Interviewer: The target is a TNase-like domain-containing protein from a candidate division Zixibacteria bacterium.

Target sequence: MEKTFENVALVLDAQTFVADTDYGVIRLDKVMRPEHYNLDDGKLKRKLCKLIEGRKVEVNTIDTDRIGRRIAHVTVDGMSVNEIMRREIIRLYGCDNQKVIDN

Starting nanobody sequence: EVQLVESGGGLVQPGGSLRLSCVGSGRTSDILLTGWYRQAPGQEPEFLARILVDGRIGYADSVKGRFTISRDLAKSTVYLQMDYLKPEDTAVYYCNAHVDSISDYAWGQGTQVTVSS

Co-folded model of the target and the binder:
């Protein structure tokens, strides 16, 4: 596992961003896309942008996937970005859709 | 839908140069990021360089000063200029793109670069 502090350059989607540094793409661990709901995830992407875009975050890289993305736990101002985004997914799609968002 | 095609690979002597091209087709206006990776047999993929939709560039430390990413937006093409090539740079080189509307990357088929000692 490797901890780094990264300035966030661009949010790519609800679970993925890039830093200003020379690192590749960073994916939030345990934040699942809601593809099976046939939903526009623009609200989720905007939420992540408001949390981290243009900000310095702590990235705790726990794995690298087979296409080279860093899989990480990400913290901003002492708050888990991963948990905030999981909670937002549940808020938008969980109880109202009669489904539990897994991991 | 975005399709990517790499070209420009080949055999080159140590210290030589190659320029790789990554030509995109389809909905290329939805691309948020284009990156270059390489993979040697039996190795995990290695990130090399990326360029964001707004033009910001990043490089892996292993290639800084030798490789240069650039783009021609009118041609929907991203380039990787590789200078001072070493035998250790021998690999299949891939470009990819993150497309705004989907979670997965579009990938090219790869181009072989061989640096003979």
């Amino acid at each position: 596992m490797e901890k780094t502090f990264e300035n966030v350059a661009l949010v790519l989607d609800a679970q993925t961003f890039v830093a200003d540094t020379d690192y590749g793409v960073i994916r939030l661990d345990k934040v699942m896309r809601p593809e099976h709901y046939n939903l526009d995830d623009g609200k989720l992407k905007r939420k992540l942008c408001k949390l981290i875009e243009g900000r310095k975050v702590e990235v705790n890289t726990i794995d690298t996937d087979r296409i080279g993305r860093r899989i990480a736990h990400v913290t901003v101002d002492g708050m888990s970005v991963n948990e905030i985004m999981r909670r937002e997914i549940i808020r938008l799609y969980g109880c109202d859709n009669q489904k539990v968002i897994d991991n | 839908e975005v399709q990517l095609v790499e070209s420009g690979g080949g055999l080159v002597q140590p210290g030589g140069s190659l320029r790789l091209s990554c030509v995109g087709s389809g909905r290329t206006s939805d691309i948020l990021l284009t990156g270059w990776y390489r993979q040697a047999p039996g190795q995990e993929p290695e990130f090399l360089a990326r360029i964001l939709v707004d033009g910001r560039i990043g490089y892996a430390d292993s290639v800084k000063g030798r490789f240069t990413i650039s783009r021609d937006l009118a041609k929907s093409t991203v380039y990787l200029q590789m200078d001072y090539l070493k035998p250790e740079d021998t690999a299949v080189y891939y470009c990819n793109a993150h497309v705004d509307s989907i979670s997965d990357y579009a990938w090219g088929q790869g181009t072989q670069v061989t640096v003979s000692s």

Every structure here is computed rather than measured, as is each verdict on whether binding rises, falls or holds.

Numbering each chain sequentially, the first change is L32D in the binder's CDR1, where leucine rests against target Leu12. How does this design bind compared with its parent, the starting nanobody?

Designer: It is predicted to bind more weakly, so leucine stays. Asp32 only grazes target Leu10 and Leu12. A short, charged side chain is probably a poor partner for those greasy residues.

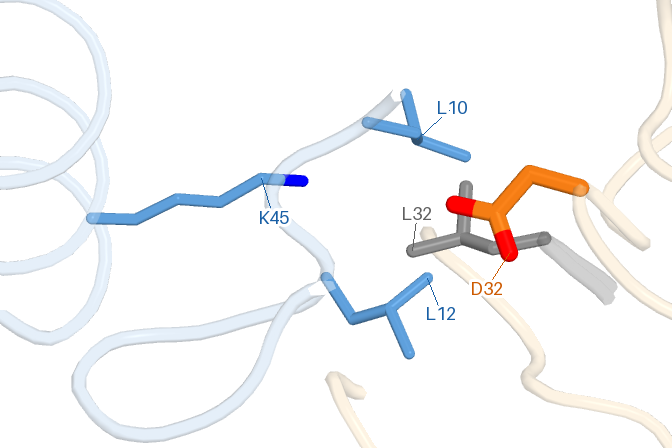
L32D near target Leu10, Leu12 and Lys45, with the old side chain gray, the new one orange and target residues blue. The close-ups each come from a single predicted structure, whose polar contacts are dashed; the discussion ignores those that don't recur across predictions.

Interviewer: In CDR3, His98 touches target Leu12 and hydrogen-bonds to Asp13. Does H98W help, hurt or do neither?

Designer: It helps in the prediction and becomes the parent. Trp98 gives up the hydrogen bond but lies against target Leu12 and Thr16, while binder Pro45 gains contact with target Ile67. The larger ring likely buries more nonpolar surface.

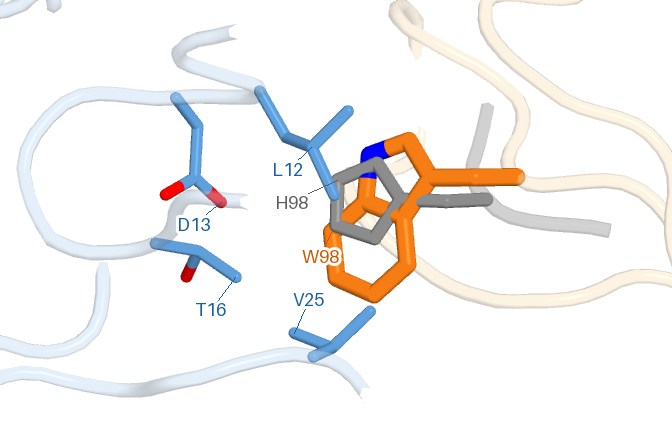
H98W with target Leu12, Asp13, Thr16 and Val25.

Interviewer: Ser103, also in CDR3, now touches and hydrogen-bonds to target Asp13. Would S103V bind better or worse?

Designer: Worse than the parent, as modelled. Valine still meets Asp13 but has no hydroxyl to offer the carboxylate, which may explain the drop. Binder Trp98 also loses target Thr16. Serine stays.

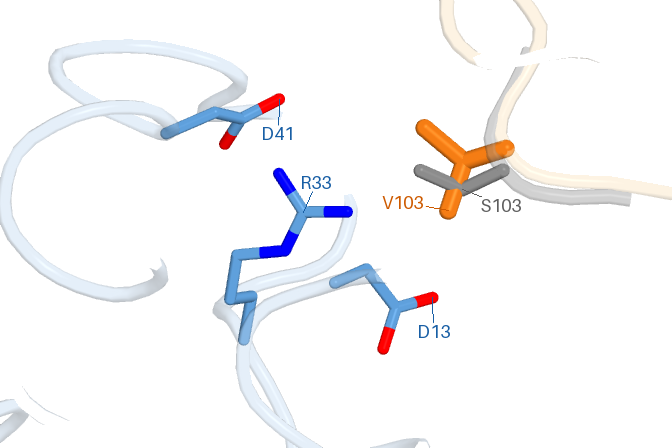
S103V with target Asp13, Arg33 and Asp41.

Interviewer: Arg56 in CDR2 lies against target Ala9, hydrogen-bonds to its backbone and forms a salt bridge with Asp20. Would R56F be weaker or stronger?

Designer: Weaker is the prediction, so it is dropped. Phe56 trades those interactions for contact with target Tyr23. Binder Leu52 and Trp98 gain contacts, but binder Arg50 loses its bond to the target's Ala19 backbone, and binder Pro45 leaves target Ile67. Ring contact apparently cannot replace arginine's polar links.

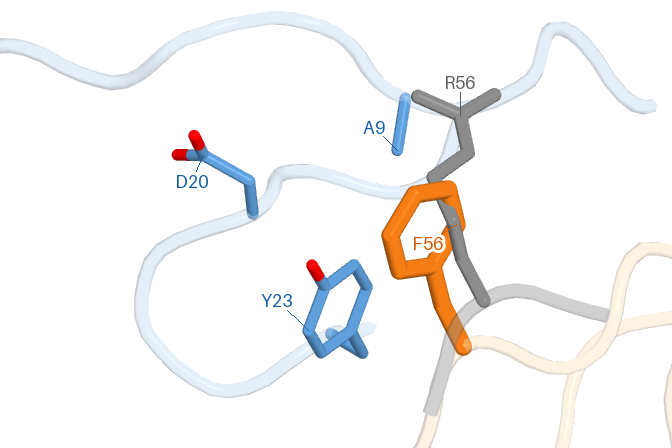
R56F with target Ala9, Asp20 and Tyr23.

Interviewer: Tyr105 in CDR3 sits against target Ile67. What does Y105R do to binding?

Designer: It is predicted to impair binding severely and is discarded. The complex has no reliable arrangement, so I can't describe new contacts. Plausibly, a flexible, charged side chain covers isoleucine less well than a flat ring.

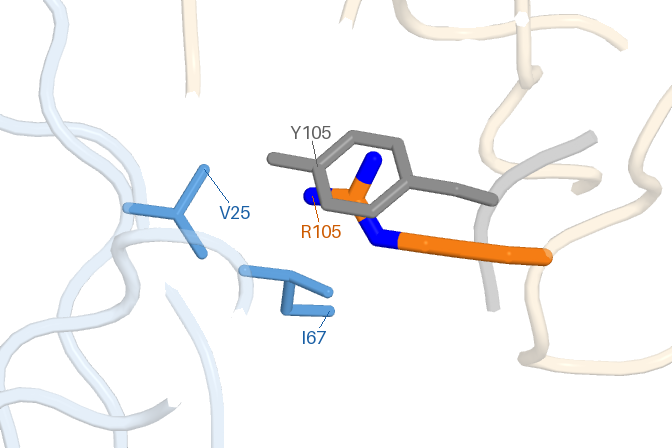
Y105R with target Val25 and Ile67.

Interviewer: Gly58 in CDR2 just brushes target Tyr23. Is binding lower or higher after G58S?

Designer: Computed binding is much lower, and glycine stays. Both Ser58 and binder Arg50 now press against target Tyr23, so the added contacts don't explain the loss. Perhaps even a small side chain crowds this spot, or the backbone needs glycine's freedom.

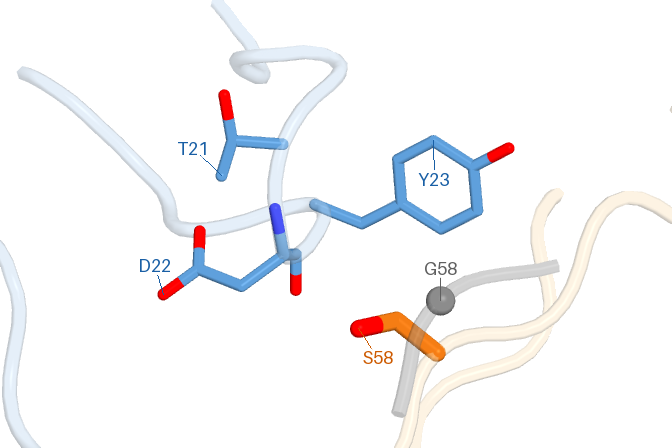
G58S with target Thr21, Asp22 and Tyr23.

Interviewer: Back at binder Leu32, against target Leu12, how does L32T compare with the parent?

Designer: It is expected to bind far more weakly and isn't kept. Thr32 only skims target Leu10 and Leu12, and binder Pro45 loses target Ile67. Like aspartate, threonine may be too short and polar, though the contacts don't settle why it fares worse.

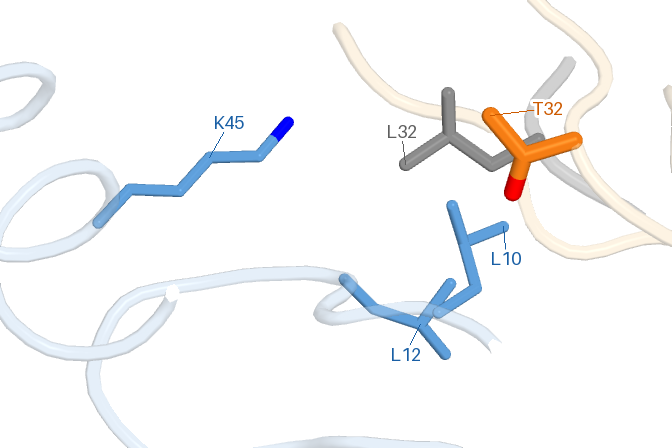
L32T with target Leu10, Leu12 and Lys45.

Interviewer: Leu52 in CDR2 lightly touches target Ala9, Leu10 and Val18. How do you rate L52R?

Designer: It hurts badly in the prediction, which yields no trustworthy placement of the binder. Those target residues are all nonpolar, so I suspect a long, charged side chain is hard to accommodate among them. Leucine stays.

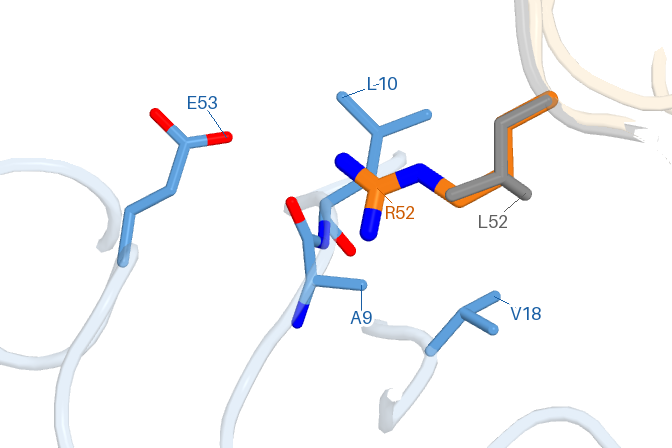
L52R laid onto the parent's pose, with target Ala9, Leu10, Val18 and Glu53.

Interviewer: Binder Arg56 still has its links to target Ala9 and Asp20. Would R56W bind better or worse?

Designer: Worse, by the calculation, so arginine remains. Trp56 settles against target Tyr23, as phenylalanine does, and binder Arg50 again loses the target's Ala19 backbone. Binder Trp98 gains target Asp13, and binder Ser103 gains a backbone hydrogen bond with target Arg33, but these seemingly don't repay the lost links.

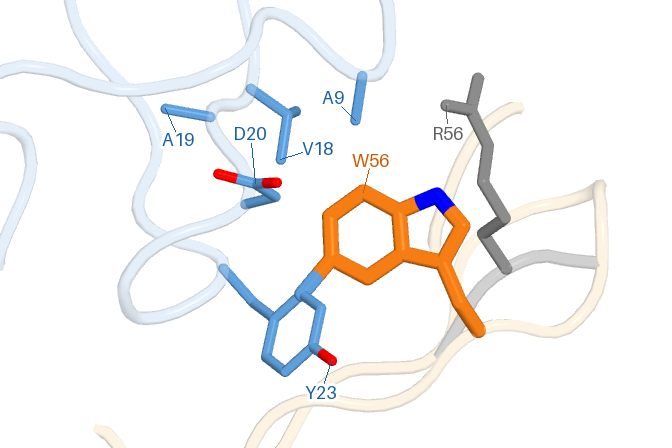
R56W with target Ala9, Val18, Ala19, Asp20 and Tyr23.

Interviewer: L32R replaces the binder leucine that meets target Leu12. Weaker or stronger?

Designer: Probably neither. Predicted binding is roughly equal, and the parent is retained. Arg32 keeps the Leu12 contact, likely because its hydrocarbon stem stands in for leucine while the charged tip can reach water. Charge alone doesn't seem to be the problem here.

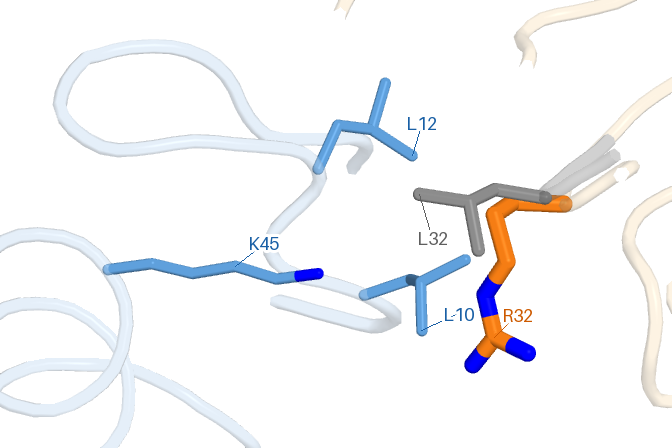
L32R with target Leu10, Leu12 and Lys45.

Interviewer: And what does L32F do at that same contact with target Leu12?

Designer: It greatly impairs modelled binding, leaving the binder's position uncertain, and is set aside. Being hydrophobic appears insufficient. A rigid ring may not fit where leucine and arginine can bend into place.

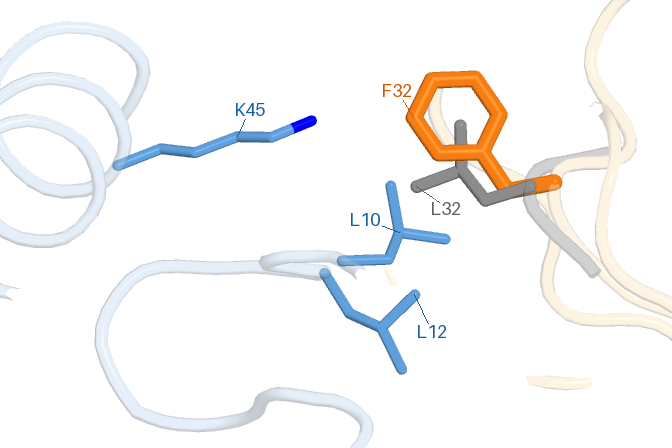
L32F with target Leu10, Leu12 and Lys45.

Interviewer: Binder Gly58 still has only slight contact with target Tyr23. Is binding lower or higher with G58D?

Designer: Far lower in the prediction, with no dependable docking, so glycine is kept. Crowding could apply here as with serine, and the nearby target Asp20 and Asp22 may repel another negative charge.

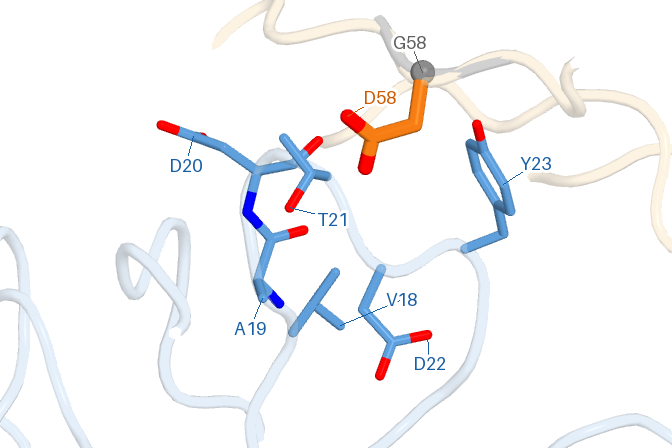
G58D laid onto the parent's pose, with target Asp20, Asp22 and Tyr23 among the residues drawn.

Interviewer: Ile57 in CDR2 makes no consistent contact with the target. How does the I57F design bind?

Designer: More tightly than the parent, as computed, and it takes over. Phe57 only grazes target Tyr23, but its neighbours shift. Binder Leu52 and Arg56 now lie against Tyr23, and binder Arg50 switches its hydrogen bond from the target's Ala19 backbone to that of Tyr23. The benefit looks indirect, from reseating CDR2. It comes despite Arg56 losing target Asp20, so that salt bridge seems dispensable.

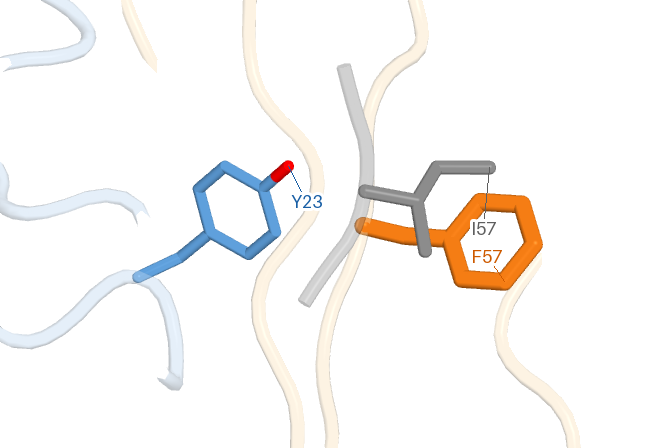
I57F with target Tyr23.

Interviewer: In this parent, binder Leu32 still meets target Leu12. Does L32Y help or hurt?

Designer: It is predicted to hurt a great deal and is dropped. Tyr32 makes only glancing contact with target Leu10, Leu12 and Lys45, although binder Arg50 gains contact with target Tyr23. As with phenylalanine, the ring probably has the wrong shape for this spot.

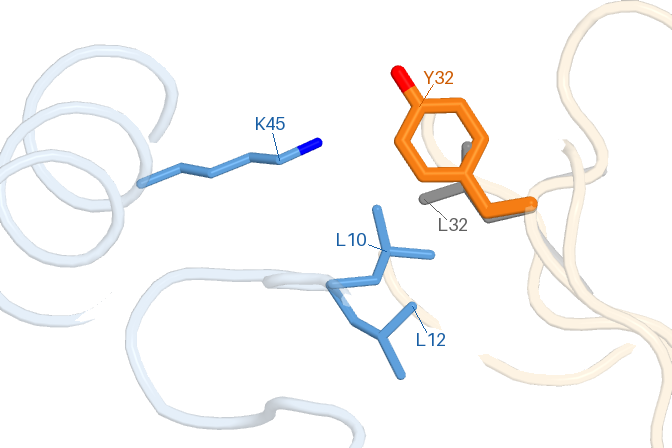
L32Y with target Leu10, Leu12 and Lys45.

Interviewer: Binder Arg56 now touches target Ala9 and Tyr23 and bonds to the Ala9 backbone. Would R56D bind better or worse?

Designer: Much worse, in the model, so arginine stays. Asp56 touches and hydrogen-bonds to Tyr23 but loses Ala9, and binder Trp98 loses target Thr16. Every replacement here gives up Ala9, which suggests that link matters. A negative charge near target Asp20 may add to the cost.

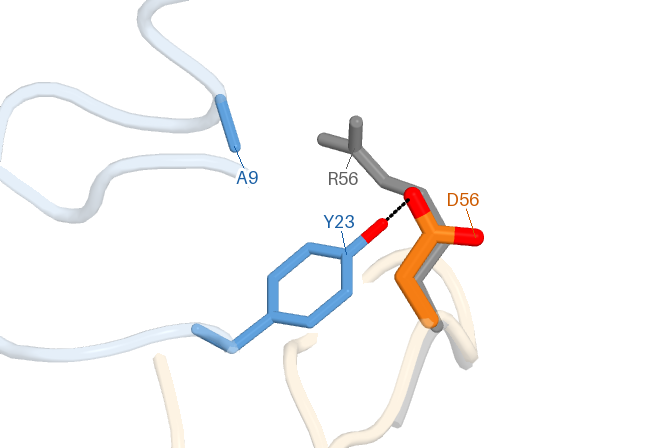
R56D with target Ala9 and Tyr23.

Interviewer: Binder Gly58 now skims target Asp22 and Tyr23. Would G58P be weaker or stronger?

Designer: Far weaker, the prediction says, with no credible bound structure, so it is discarded. Proline adds bulk and locks the backbone. Together with serine and aspartate, it suggests this position needs glycine's small size or flexibility.

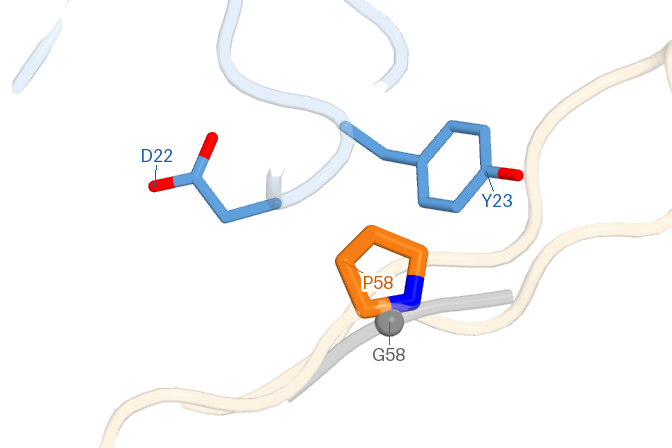
G58P laid onto the parent's pose, with target Asp22 and Tyr23.

Interviewer: Arg50 in CDR2 hydrogen-bonds to the backbone of target Tyr23. What does R50N do?

Designer: It enhances predicted binding and becomes the parent. Asn50 keeps that bond and also nestles against Tyr23. The binder's Leu32 gains target Leu10, its Leu33 moves from target Leu12 to Val18, and its Pro45 gains target Arg66. Binder Leu52 and Trp98 let go of target Val18 and Thr16, respectively. A compact amide probably makes the same bond while letting the surfaces fit more snugly.

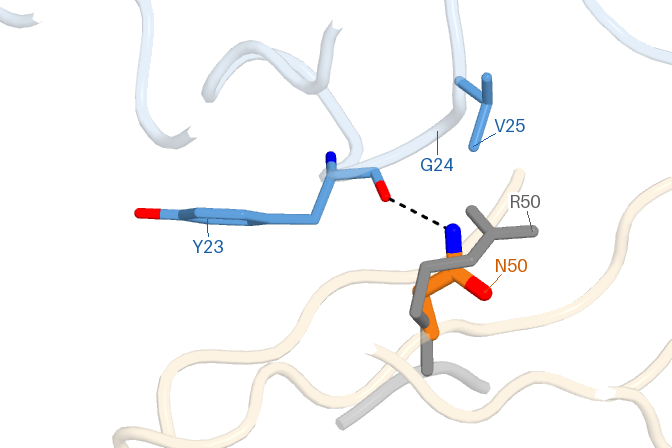
R50N with target Tyr23, Gly24 and Val25.

Interviewer: Binder Phe57 brushes target Tyr23. Is binding lower or higher after F57Y?

Designer: Neither. It is computed to be essentially the same, so phenylalanine stays. Tyr57 has the same faint contact, and its hydroxyl finds no evident target partner. Either ring seems to serve.

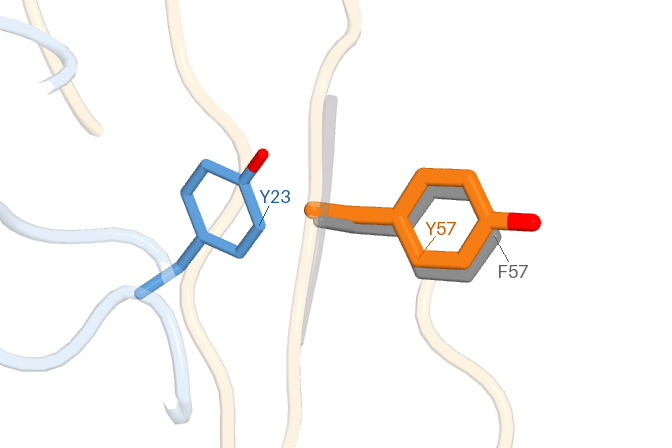
F57Y with target Tyr23.

Interviewer: Binder Asn50 touches target Tyr23 and bonds to its backbone. How does N50F compare with the parent?

Designer: It is predicted to bind much more weakly, so asparagine stays. Phe50 contacts target Val18, Tyr23 and Gly24 but cannot make the hydrogen bond. Binder Leu52 regains target Val18 and binder Arg56 regains target Asp20, yet the binder's Leu33, Pro45 and Phe47 lose target Val18, Ile67 and Asp22, respectively. The ring likely disturbs the fit while leaving a backbone group without its partner.

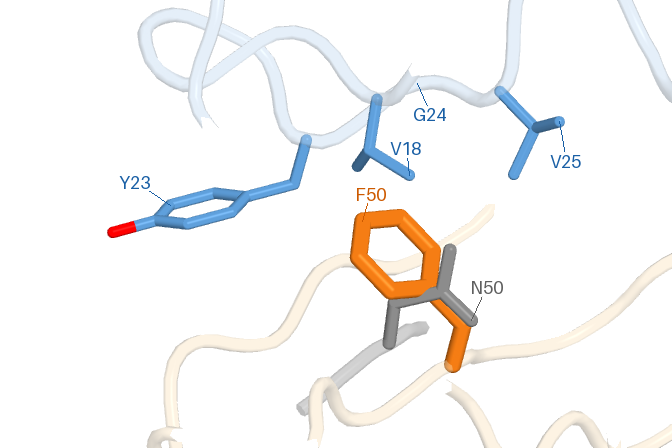
N50F with target Val18, Tyr23, Gly24 and Val25.

Interviewer: Which design is best overall?

Designer: The one carrying H98W, I57F and R50N. It is predicted to bind far better than the starting nanobody, with a confidently modelled interface.

Its sequence is: EVQLVESGGGLVQPGGSLRLSCVGSGRTSDILLTGWYRQAPGQEPEFLANILVDGRFGYADSVKGRFTISRDLAKSTVYLQMDYLKPEDTAVYYCNAWVDSISDYAWGQGTQVTVSS

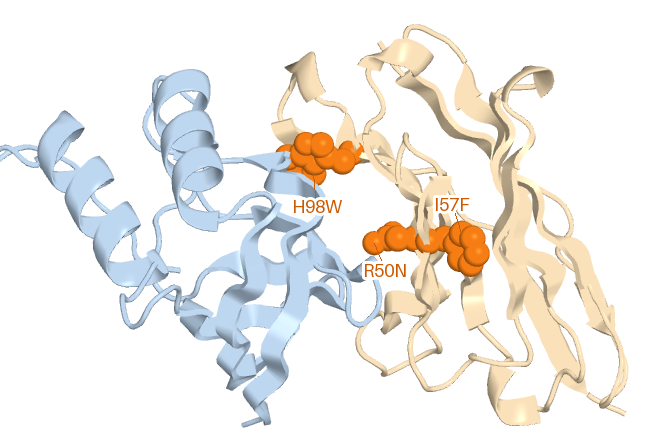
The whole final complex, with the target pale blue, the binder pale orange and side chains that differ from the start as orange spheres.

Interviewer: What does this target want from a binder?

Designer: The predictions favor nonpolar cover for the target's Leu10, Leu12 and Val18, supplied by binder Leu32, Leu33 and Trp98. Position 98 benefits from a large ring, while 32 prefers a flexible side chain with enough hydrocarbon, leucine or arginine.

Around target Tyr23, they favor a compact hydrogen-bonding residue at binder position 50, leucine at 52, an aromatic ring at 57 and glycine at 58. Arginine suits 56, where it reaches the target's Ala9 backbone.

Target Ile67 is covered by binder Tyr105 and the framework's Pro45 and Trp107. Binder Phe47 and Tyr59 meet target Asp22, and binder Asp100 pairs with target Lys45, though of these binder residues only Tyr105 is tested by a change.

On the binder, the predictions argue against rings or short polar residues at 32, phenylalanine at 50, arginine at 52 or 105, rings or aspartate at 56, valine in place of Ser103, and replacing Gly58. Extra contacts alone are a poor guide, especially when they cost a hydrogen bond to the target's backbone.